Substitutions in a minibinder against Nitrospira elongation factor Ts

The site on Nitrospira elongation factor Ts posed a mixed chemical problem. It offered an exposed strand with backbone groups available for hydrogen bonding, a hydrophobic patch, and a scattering of acidic and basic side chains. A binder had to cover the greasy surface without burying unpaired charges. Every structure and outcome here reflects a computational prediction, and none was measured in a lab.

The target sequence, possibly a single domain of the protein: MSARPLDTTVSELKAKAGKGLVRVIVKVRSKVSSAEGRPSDEKEIAAAKSEISKVMQDAQAVLVEPIEGQPFVVMELTANQLDQLQATGLVESIEEDRMDRLY

The 78-residue starting binder: MELVESEERRRRRIRLARKILREIYRFLLKIGYSKKEARRYKRKMRKTLKKAKSLPFVEAIYRYFKEVKREIEERLRQ

Modelled complex:
């Protein structure tokens, strides 16, 4: 299974958000400089999550409480905030955190 | 309008969470963790999975576990 381009995913999510919000699961990019480039260090994951969360909080994004030990941050974003998120360079992947709707 | 998880998605999420816990425990033992260490990790992951209240999020966690497992297995062969 191959990863979809981030640009394409962001474009689809922006369309989904429309004039409102879309809930997304963001996988943060680790800046592990070791030879394997594998983010196995919980401190590196926590640092990456903190950095991206601070940027997005400054952008007034709604953040859901993070889950320790996983490279994911859940956010509710407008289309503009999706662009700001992508621009951080800290995103490895994004996907919709889709749930059923009540009517 | 409020977003909530359907019963079918909830059942699938719980089933997947149990699968993840079994696979993590077995894998940690396989690569040399003691039973005590593997149980500690399983408890930590159980807490994580209780906080992951959507099927897509639990699926993302499972994909990440498989990535880590694959990389560990590759390093052990080298």
């Amino acid at each position: 299974m191959s990863a979809r381009p981030l640009d394409t995913t962001v474009s689809e999510l922006k369309a989904k958000a429309g004039k409102g919000l879309v809930r997304v699961i963001v996988k943060v990019r680790s800046k592990v400089s070791s030879a394997e480039g594998r983010p196995s260090d919980e401190k590196e994951i926590a640092a990456a999550k903190s950095e991206i969360s601070k940027v997005m909080q400054d952008a007034q994004a709604v953040l859901v409480e993070p889950i320790e030990g996983q490279p994911f941050v859940v956010m509710e974003l407008t289309a503009n905030q999706l662009d700001q998120l992508q621009a951080t360079g800290l995103v490895e992947s994004i996907e919709e955190d889709r749930m059923d709707r009540l009517y | 309008m409020e977003l909530v998880e359907s019963e079918e998605r909830r059942r699938r999420r719980i089933r997947l969470a149990r699968k993840i816990l079994r696979e993590i425990y077995r894998f940690l033992l396989k690569i040399g963790y003691s039973k005590k260490e593997a149980r500690r990790y399983k408890r930590k992951m159980r807490k994580t999975l209780k906080k992951a209240k959507s099927l897509p999020f639990v699926e993302a966690i499972y994909r990440y576990f498989k990535e880590v497992k694959r990389e560990i297995e590759e390093r052990l062969r080298q």

The binder's short N-terminal strand paired with target Asp100 and Leu102, while its third helix lay across target Ile25, Ile67, Phe72 and Val74. Each mutant was made from the running best, initially this design.

K44L+E67D was evaluated first, and the result was predicted to be a far looser binder than the running best. Binder Lys44, in the second helix, had formed a salt bridge with target Glu42, and binder Glu67, in the third, with target Lys27. The mutant could not be placed reliably. Leucine has no charge and aspartate has less reach, so either substitution could have been responsible.

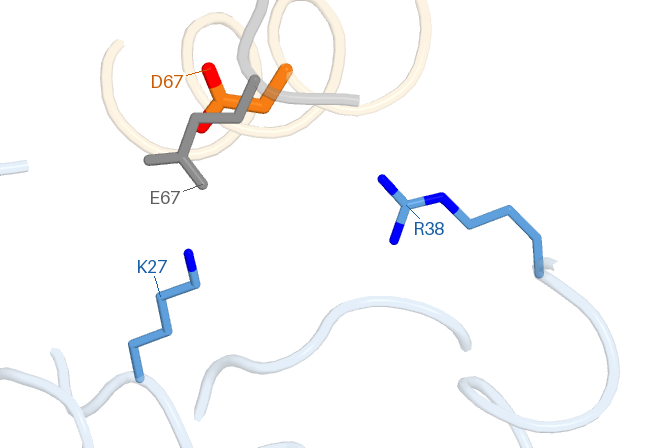
E67D near target Lys27 and Arg38, with the old side chain gray, the new one orange and target residues blue. Dashes in these pictures mark polar contacts in a single prediction; the discussion ignores those that don't recur across predictions.

For K53R+I61Q, the prediction was a large loss of binding. Binder Lys53, in a loop, had only grazed target Met99, whereas binder Ile61, in the third helix, had rested against target Gln70 and Phe72. No trustworthy complex emerged. A polar amide beside the aromatic ring was a plausible cause, though it was not tested alone.

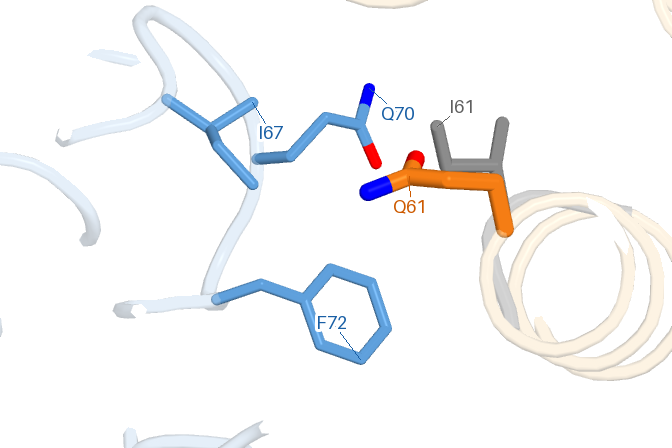
I61Q with target Ile67, Gln70 and Phe72.

The E5I+S6R mutant brought no predicted gain or loss. In the loop after the binder's strand, Glu5 had brushed target Met99 and Asp100, and Ser6 had hydrogen-bonded to Asp100. Neither replacement kept a steady contact, the binder shifted, and its first three residues lost their interactions with target Arg101 and Leu102. The contacts did not explain why this cost so little.

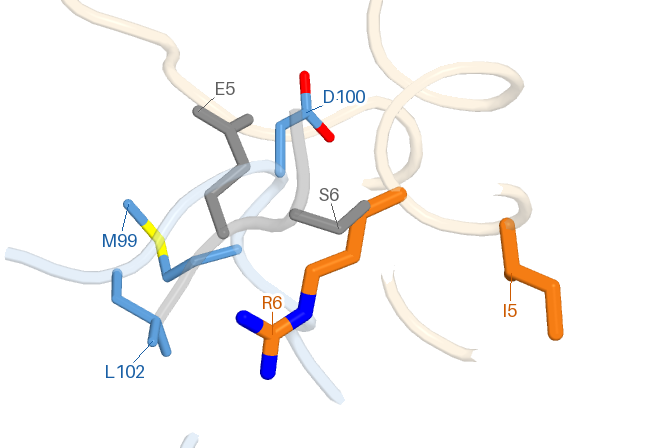
E5I+S6R with target Met99, Asp100 and Leu102.

In the modelled complex, L3M+K51A bound less favorably than the running best. On the binder's strand, Leu3 had touched target Arg101, and methionine reached target Met99 and Asp100 as well. In the second helix, alanine kept the contact Lys51 had made with target Ile67. Nothing in these contacts accounted for the decline.

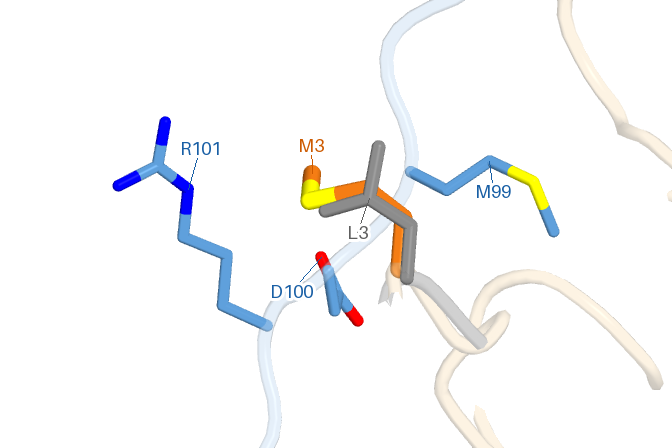
L3M with target Met99, Asp100 and Arg101.

E2Y gave a binder predicted to be about as tight as the running best. Binder residue 2 hydrogen-bonded to target Leu102 backbone to backbone, before and after. Such pairing can accommodate many side chains, which probably explained the tolerance.

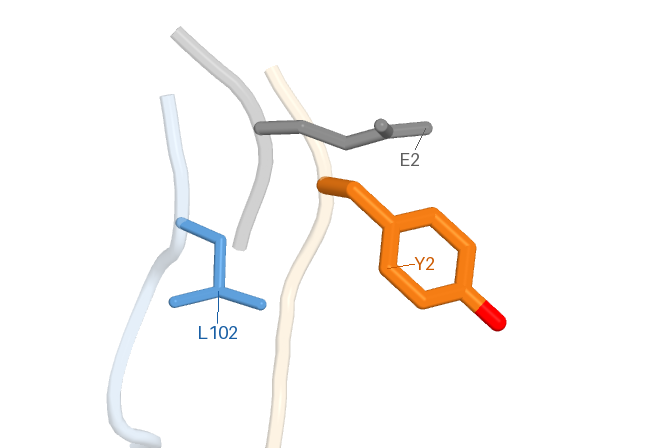
E2Y beside target Leu102.

With M1S+V4Y, the computed result was a gain in binding, and it became the running best. Binder Met1 had leaned on target Arg101; serine added a hydrogen bond to it and touched target Tyr103. Tyrosine kept the backbone bond from binder Val4 to target Asp100 and extended its packing from target Leu102 to Asp100 and Arg101. The broad ring plausibly covered the strand better, but the two substitutions were not separated.

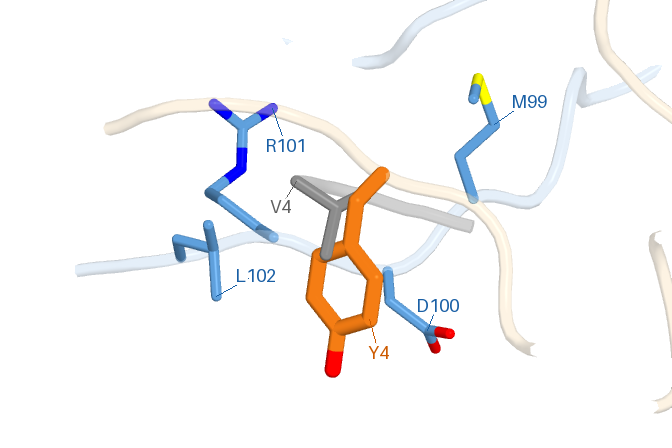
V4Y with target Met99, Asp100, Arg101 and Leu102.

The Y4H+I61Q mutant was predicted to bind far worse and was dropped. It shrank the binder ring lying along target Asp100 to Leu102 and again put glutamine by target Phe72. No dependable binding arrangement was found. I61Q had already appeared in a similar loss, so this said little about histidine itself.

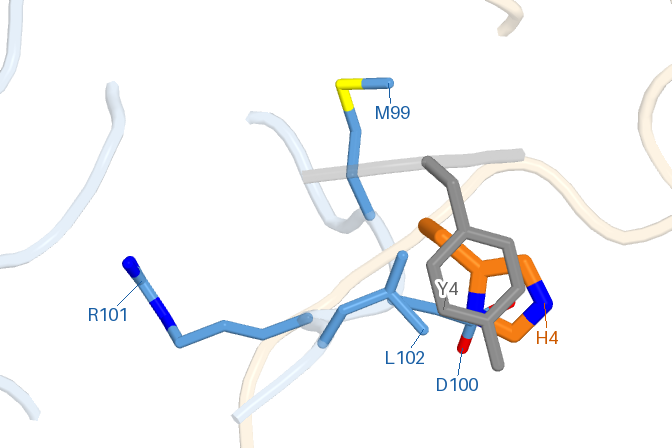
Y4H overlaid on the earlier design's pose, with target Met99, Asp100, Arg101 and Leu102.

In the model, Y64D bound less favorably than the running best. Binder Tyr64, in the third helix, had covered target Pro71 and Phe72. Aspartate gained a salt bridge with target Lys27 and still touched Phe72, but gave up Pro71, while binder Ile61 lost target Gln70. The new ion pair apparently did not repay the packing lost with so short a side chain.

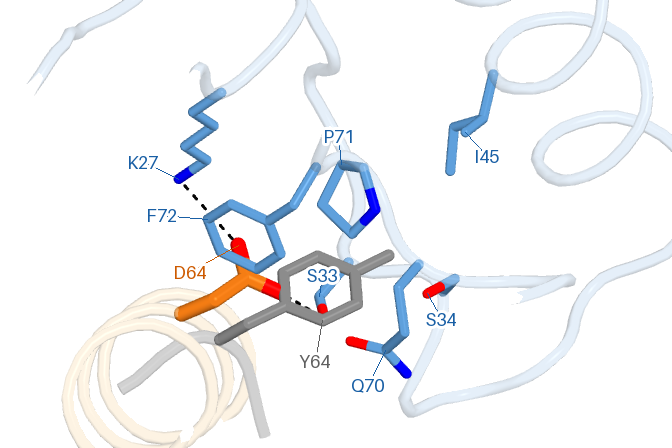
Y64D with target Lys27, Pro71, Phe72 and neighboring residues.

E2Y+E67P produced a binder expected to be far looser than the running best. Binder Glu2 had paired with target Leu102, and binder Glu67 had bridged to target Lys27, but the mutant's position was left uncertain. Since E2Y had been harmless in the starting design, proline was the likelier cause: it removes the charge and disrupts helical hydrogen bonding.

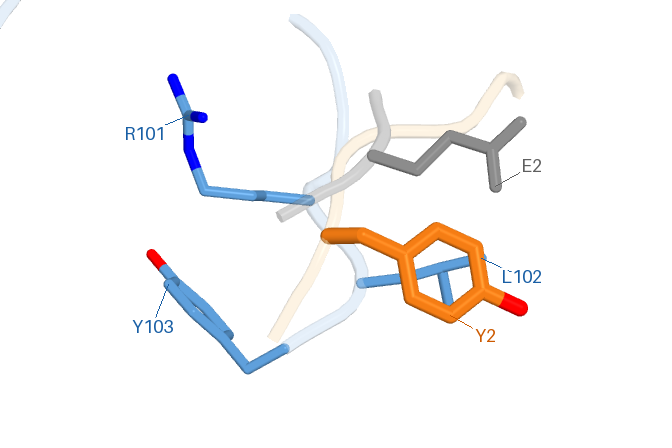
E2Y overlaid on the earlier design's pose, with target Arg101, Leu102 and Tyr103.

For S1T, predicted binding was at parity with the running best. Threonine at the binder's tip still touched target Arg101 but lost serine's hydrogen bond to it and the contact with target Tyr103. Those interactions therefore seemed to contribute little, hinting that Tyr4 mattered more in the earlier gain.

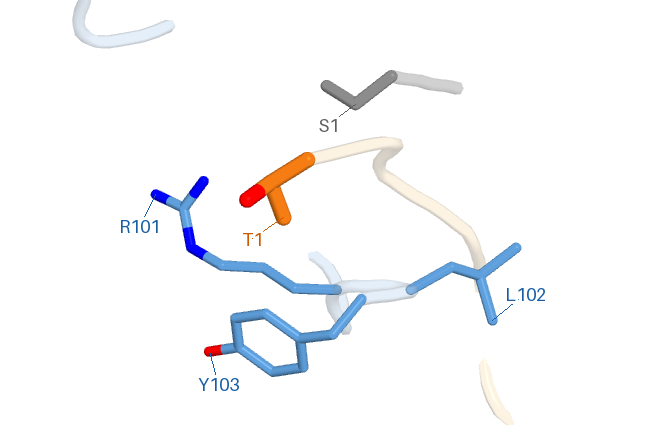
S1T with target Arg101, Leu102 and Tyr103.

The L3E+I61F mutant was computed to bind much worse and was set aside. Binder Leu3 had nestled among target Arg23, Met99 and Arg101, and binder Ile61 against target Gln70 and Phe72. No credible complex was obtained. Glutamate may have sacrificed nonpolar packing despite the nearby arginines, or phenylalanine may have been too bulky.

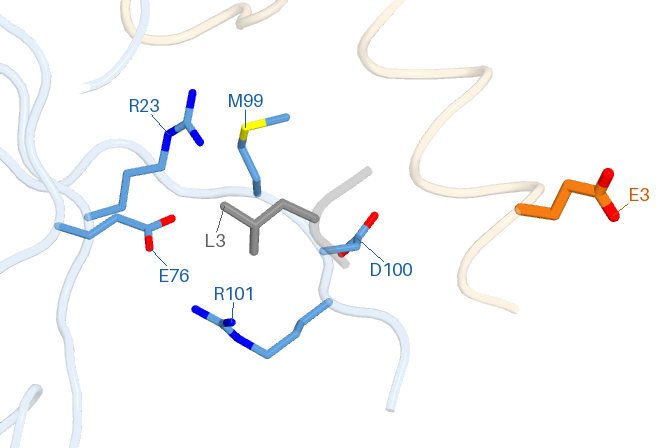
L3E overlaid on the earlier design's pose, with target Arg23, Glu76, Met99, Asp100 and Arg101.

In the predicted complex, S54L bound about as favorably as the running best. Binder Ser54, in the loop before the third helix, had hydrogen-bonded to target Asp97 and touched target Met99. Leucine packed against both, apparently an even trade, although binder Ser1 also lost its contacts.

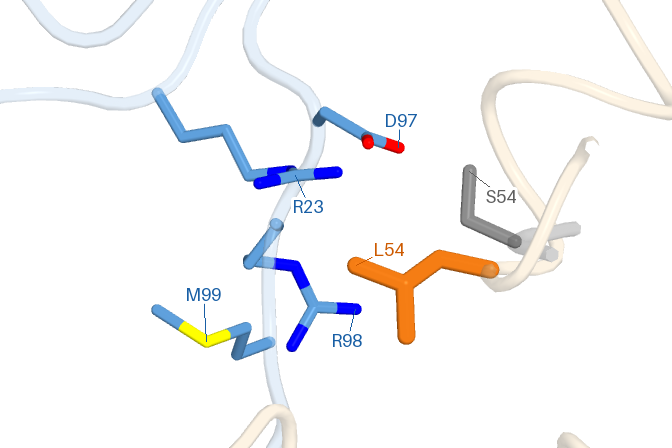
S54L with target Arg23, Asp97, Arg98 and Met99.

E2I+R9K gave a binder predicted to be tighter, and both substitutions were carried forward. Isoleucine preserved the backbone pairing with target Leu102. In the running best, Arg9 of the binder's first helix had only skimmed target Arg98, Met99 and Asp100, whereas lysine formed a salt bridge with Asp100. Binder Pro56 also gained contact with target Arg98. The ion pair was a reasonable explanation, but isoleucine's preference for strands could also have helped.

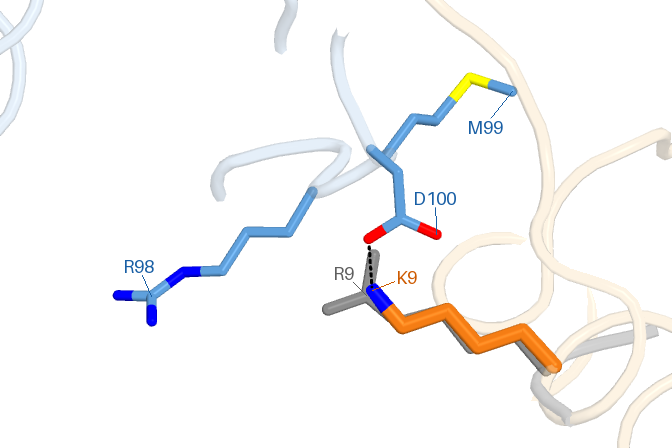
R9K with target Arg98, Met99 and Asp100.

For K9L+K51L, the calculation showed a large loss of binding. Binder Leu9 could not form the salt bridge and scarcely reached target Asp100, and binder Ser6 lost its backbone hydrogen bond to that residue. Binder Leu51 touched target Ile67 just as lysine had. The weakened network around Asp100 was the visible suspect, though Lys51 had also been replaced in an earlier loss.

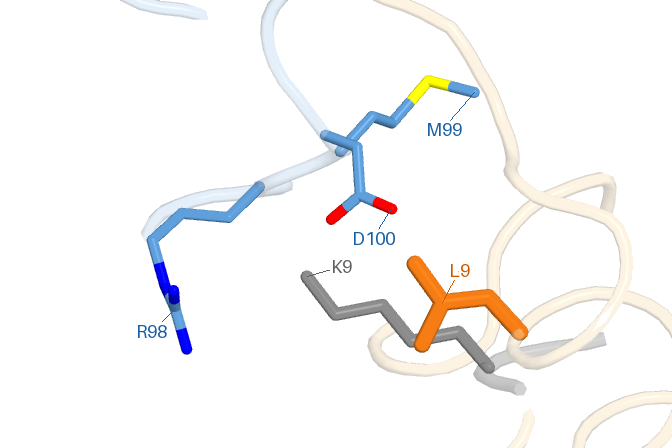
K9L with target Arg98, Met99 and Asp100.

The I61T+Y64H mutant was predicted to bind far worse and was discarded. Threonine hardly reached target Gln70 and Phe72, where binder Ile61 had packed, and binder Phe57 lost target Val74. Histidine retained the contacts of binder Tyr64 with target Pro71 and Phe72 and added a hydrogen bond to target Lys27. This suggested that poorer filling at position 61 was the main problem, without proving it.

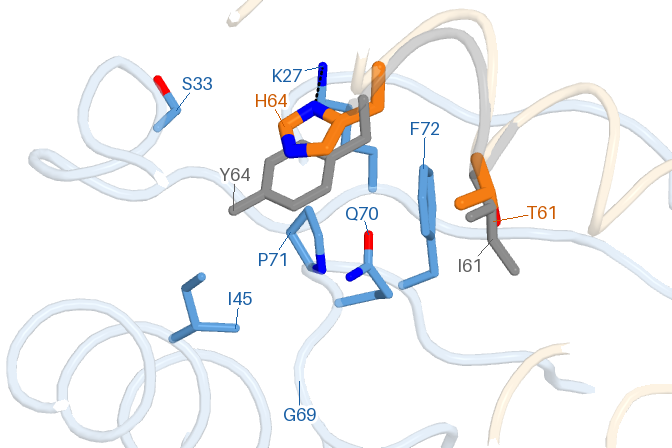
I61T+Y64H with target Lys27, Gln70, Pro71, Phe72 and neighboring residues.

In the model, F57L bound more favorably and became the running best. At the start of the binder's third helix, leucine touched the same target residues as phenylalanine: Ile25, Ile67, Phe72 and Val74. Binder Ile61 now reached target Ile67, while binder Lys51 left it. The smaller hydrophobic side chain may have let the helix settle more snugly into the patch.

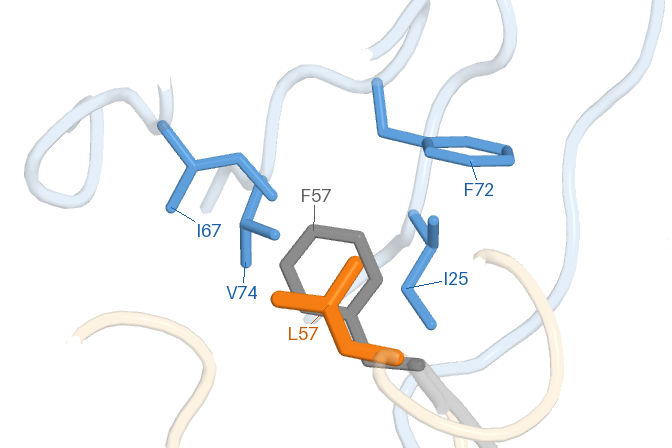
F57L with target Ile25, Ile67, Phe72 and Val74.

Y64R yielded a binder predicted to be about as tight as the running best, which stayed unchanged. Arginine lost the contact between binder Tyr64 and target Lys27 but still lay against target Pro71 and Phe72, and it hydrogen-bonded to target Gln70. Its long side chain apparently supplied coverage that aspartate could not, so an aromatic ring was not essential.

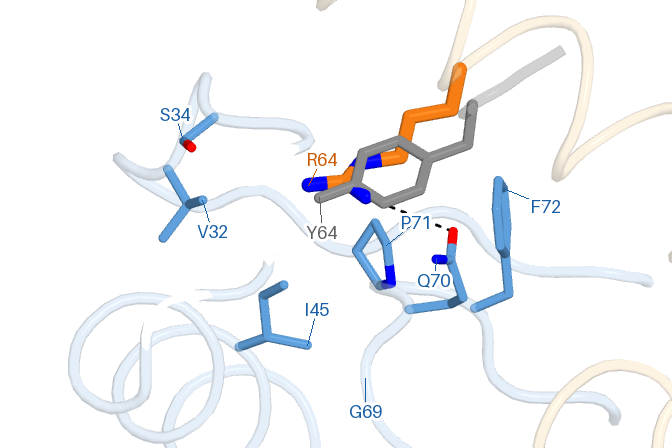
Y64R with target Gln70, Pro71, Phe72 and neighboring residues.

The best design overall carried M1S+E2I+V4Y+R9K+F57L. It had a confidently modelled interface and was predicted to bind far better than the start.

Its sequence: SILYESEEKRRRRIRLARKILREIYRFLLKIGYSKKEARRYKRKMRKTLKKAKSLPLVEAIYRYFKEVKREIEERLRQ

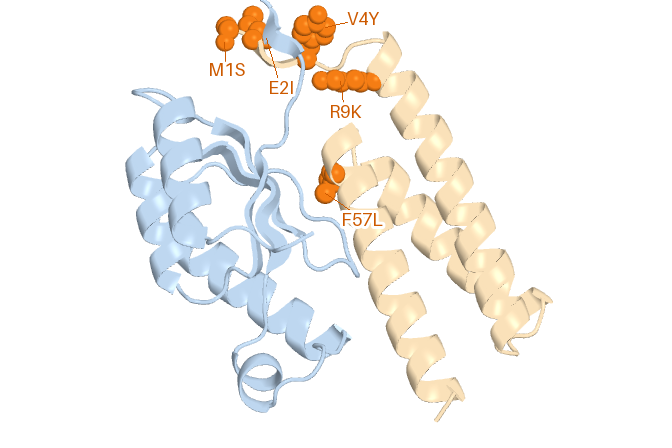
The final complex, with the target pale blue, the binder pale orange and side chains that differ from the start as orange spheres.

The predictions favored a binder that held two regions of this target. Along target Asp100 to Leu102, they favored backbone pairing through binder residues 2 and 4, with Leu3 and Tyr4 covering the strand and Ser6 and Lys9 engaging Asp100. On the hydrophobic patch around target Phe72, they favored medium-sized aliphatic side chains, Leu57 and Ile61, with a large one such as tyrosine or arginine at position 64 to cover target Pro71. The best design also kept salt bridges from binder Lys44, Arg63 and Glu67 to target Glu42, Glu95 and Lys27, respectively, though none was tested alone. Binder positions 1, 2 and 54 tolerated the single substitutions tried.

The predictions argued against aspartate at binder position 64. With less certainty, because these came in pairs, they also argued against polar or bulkier residues at 61, replacing Leu3, removing the charges at 9, 44 or 51, and aspartate or proline at 67. An added salt bridge or hydrogen bond did not rescue the mutants that gave up packing around target Phe72.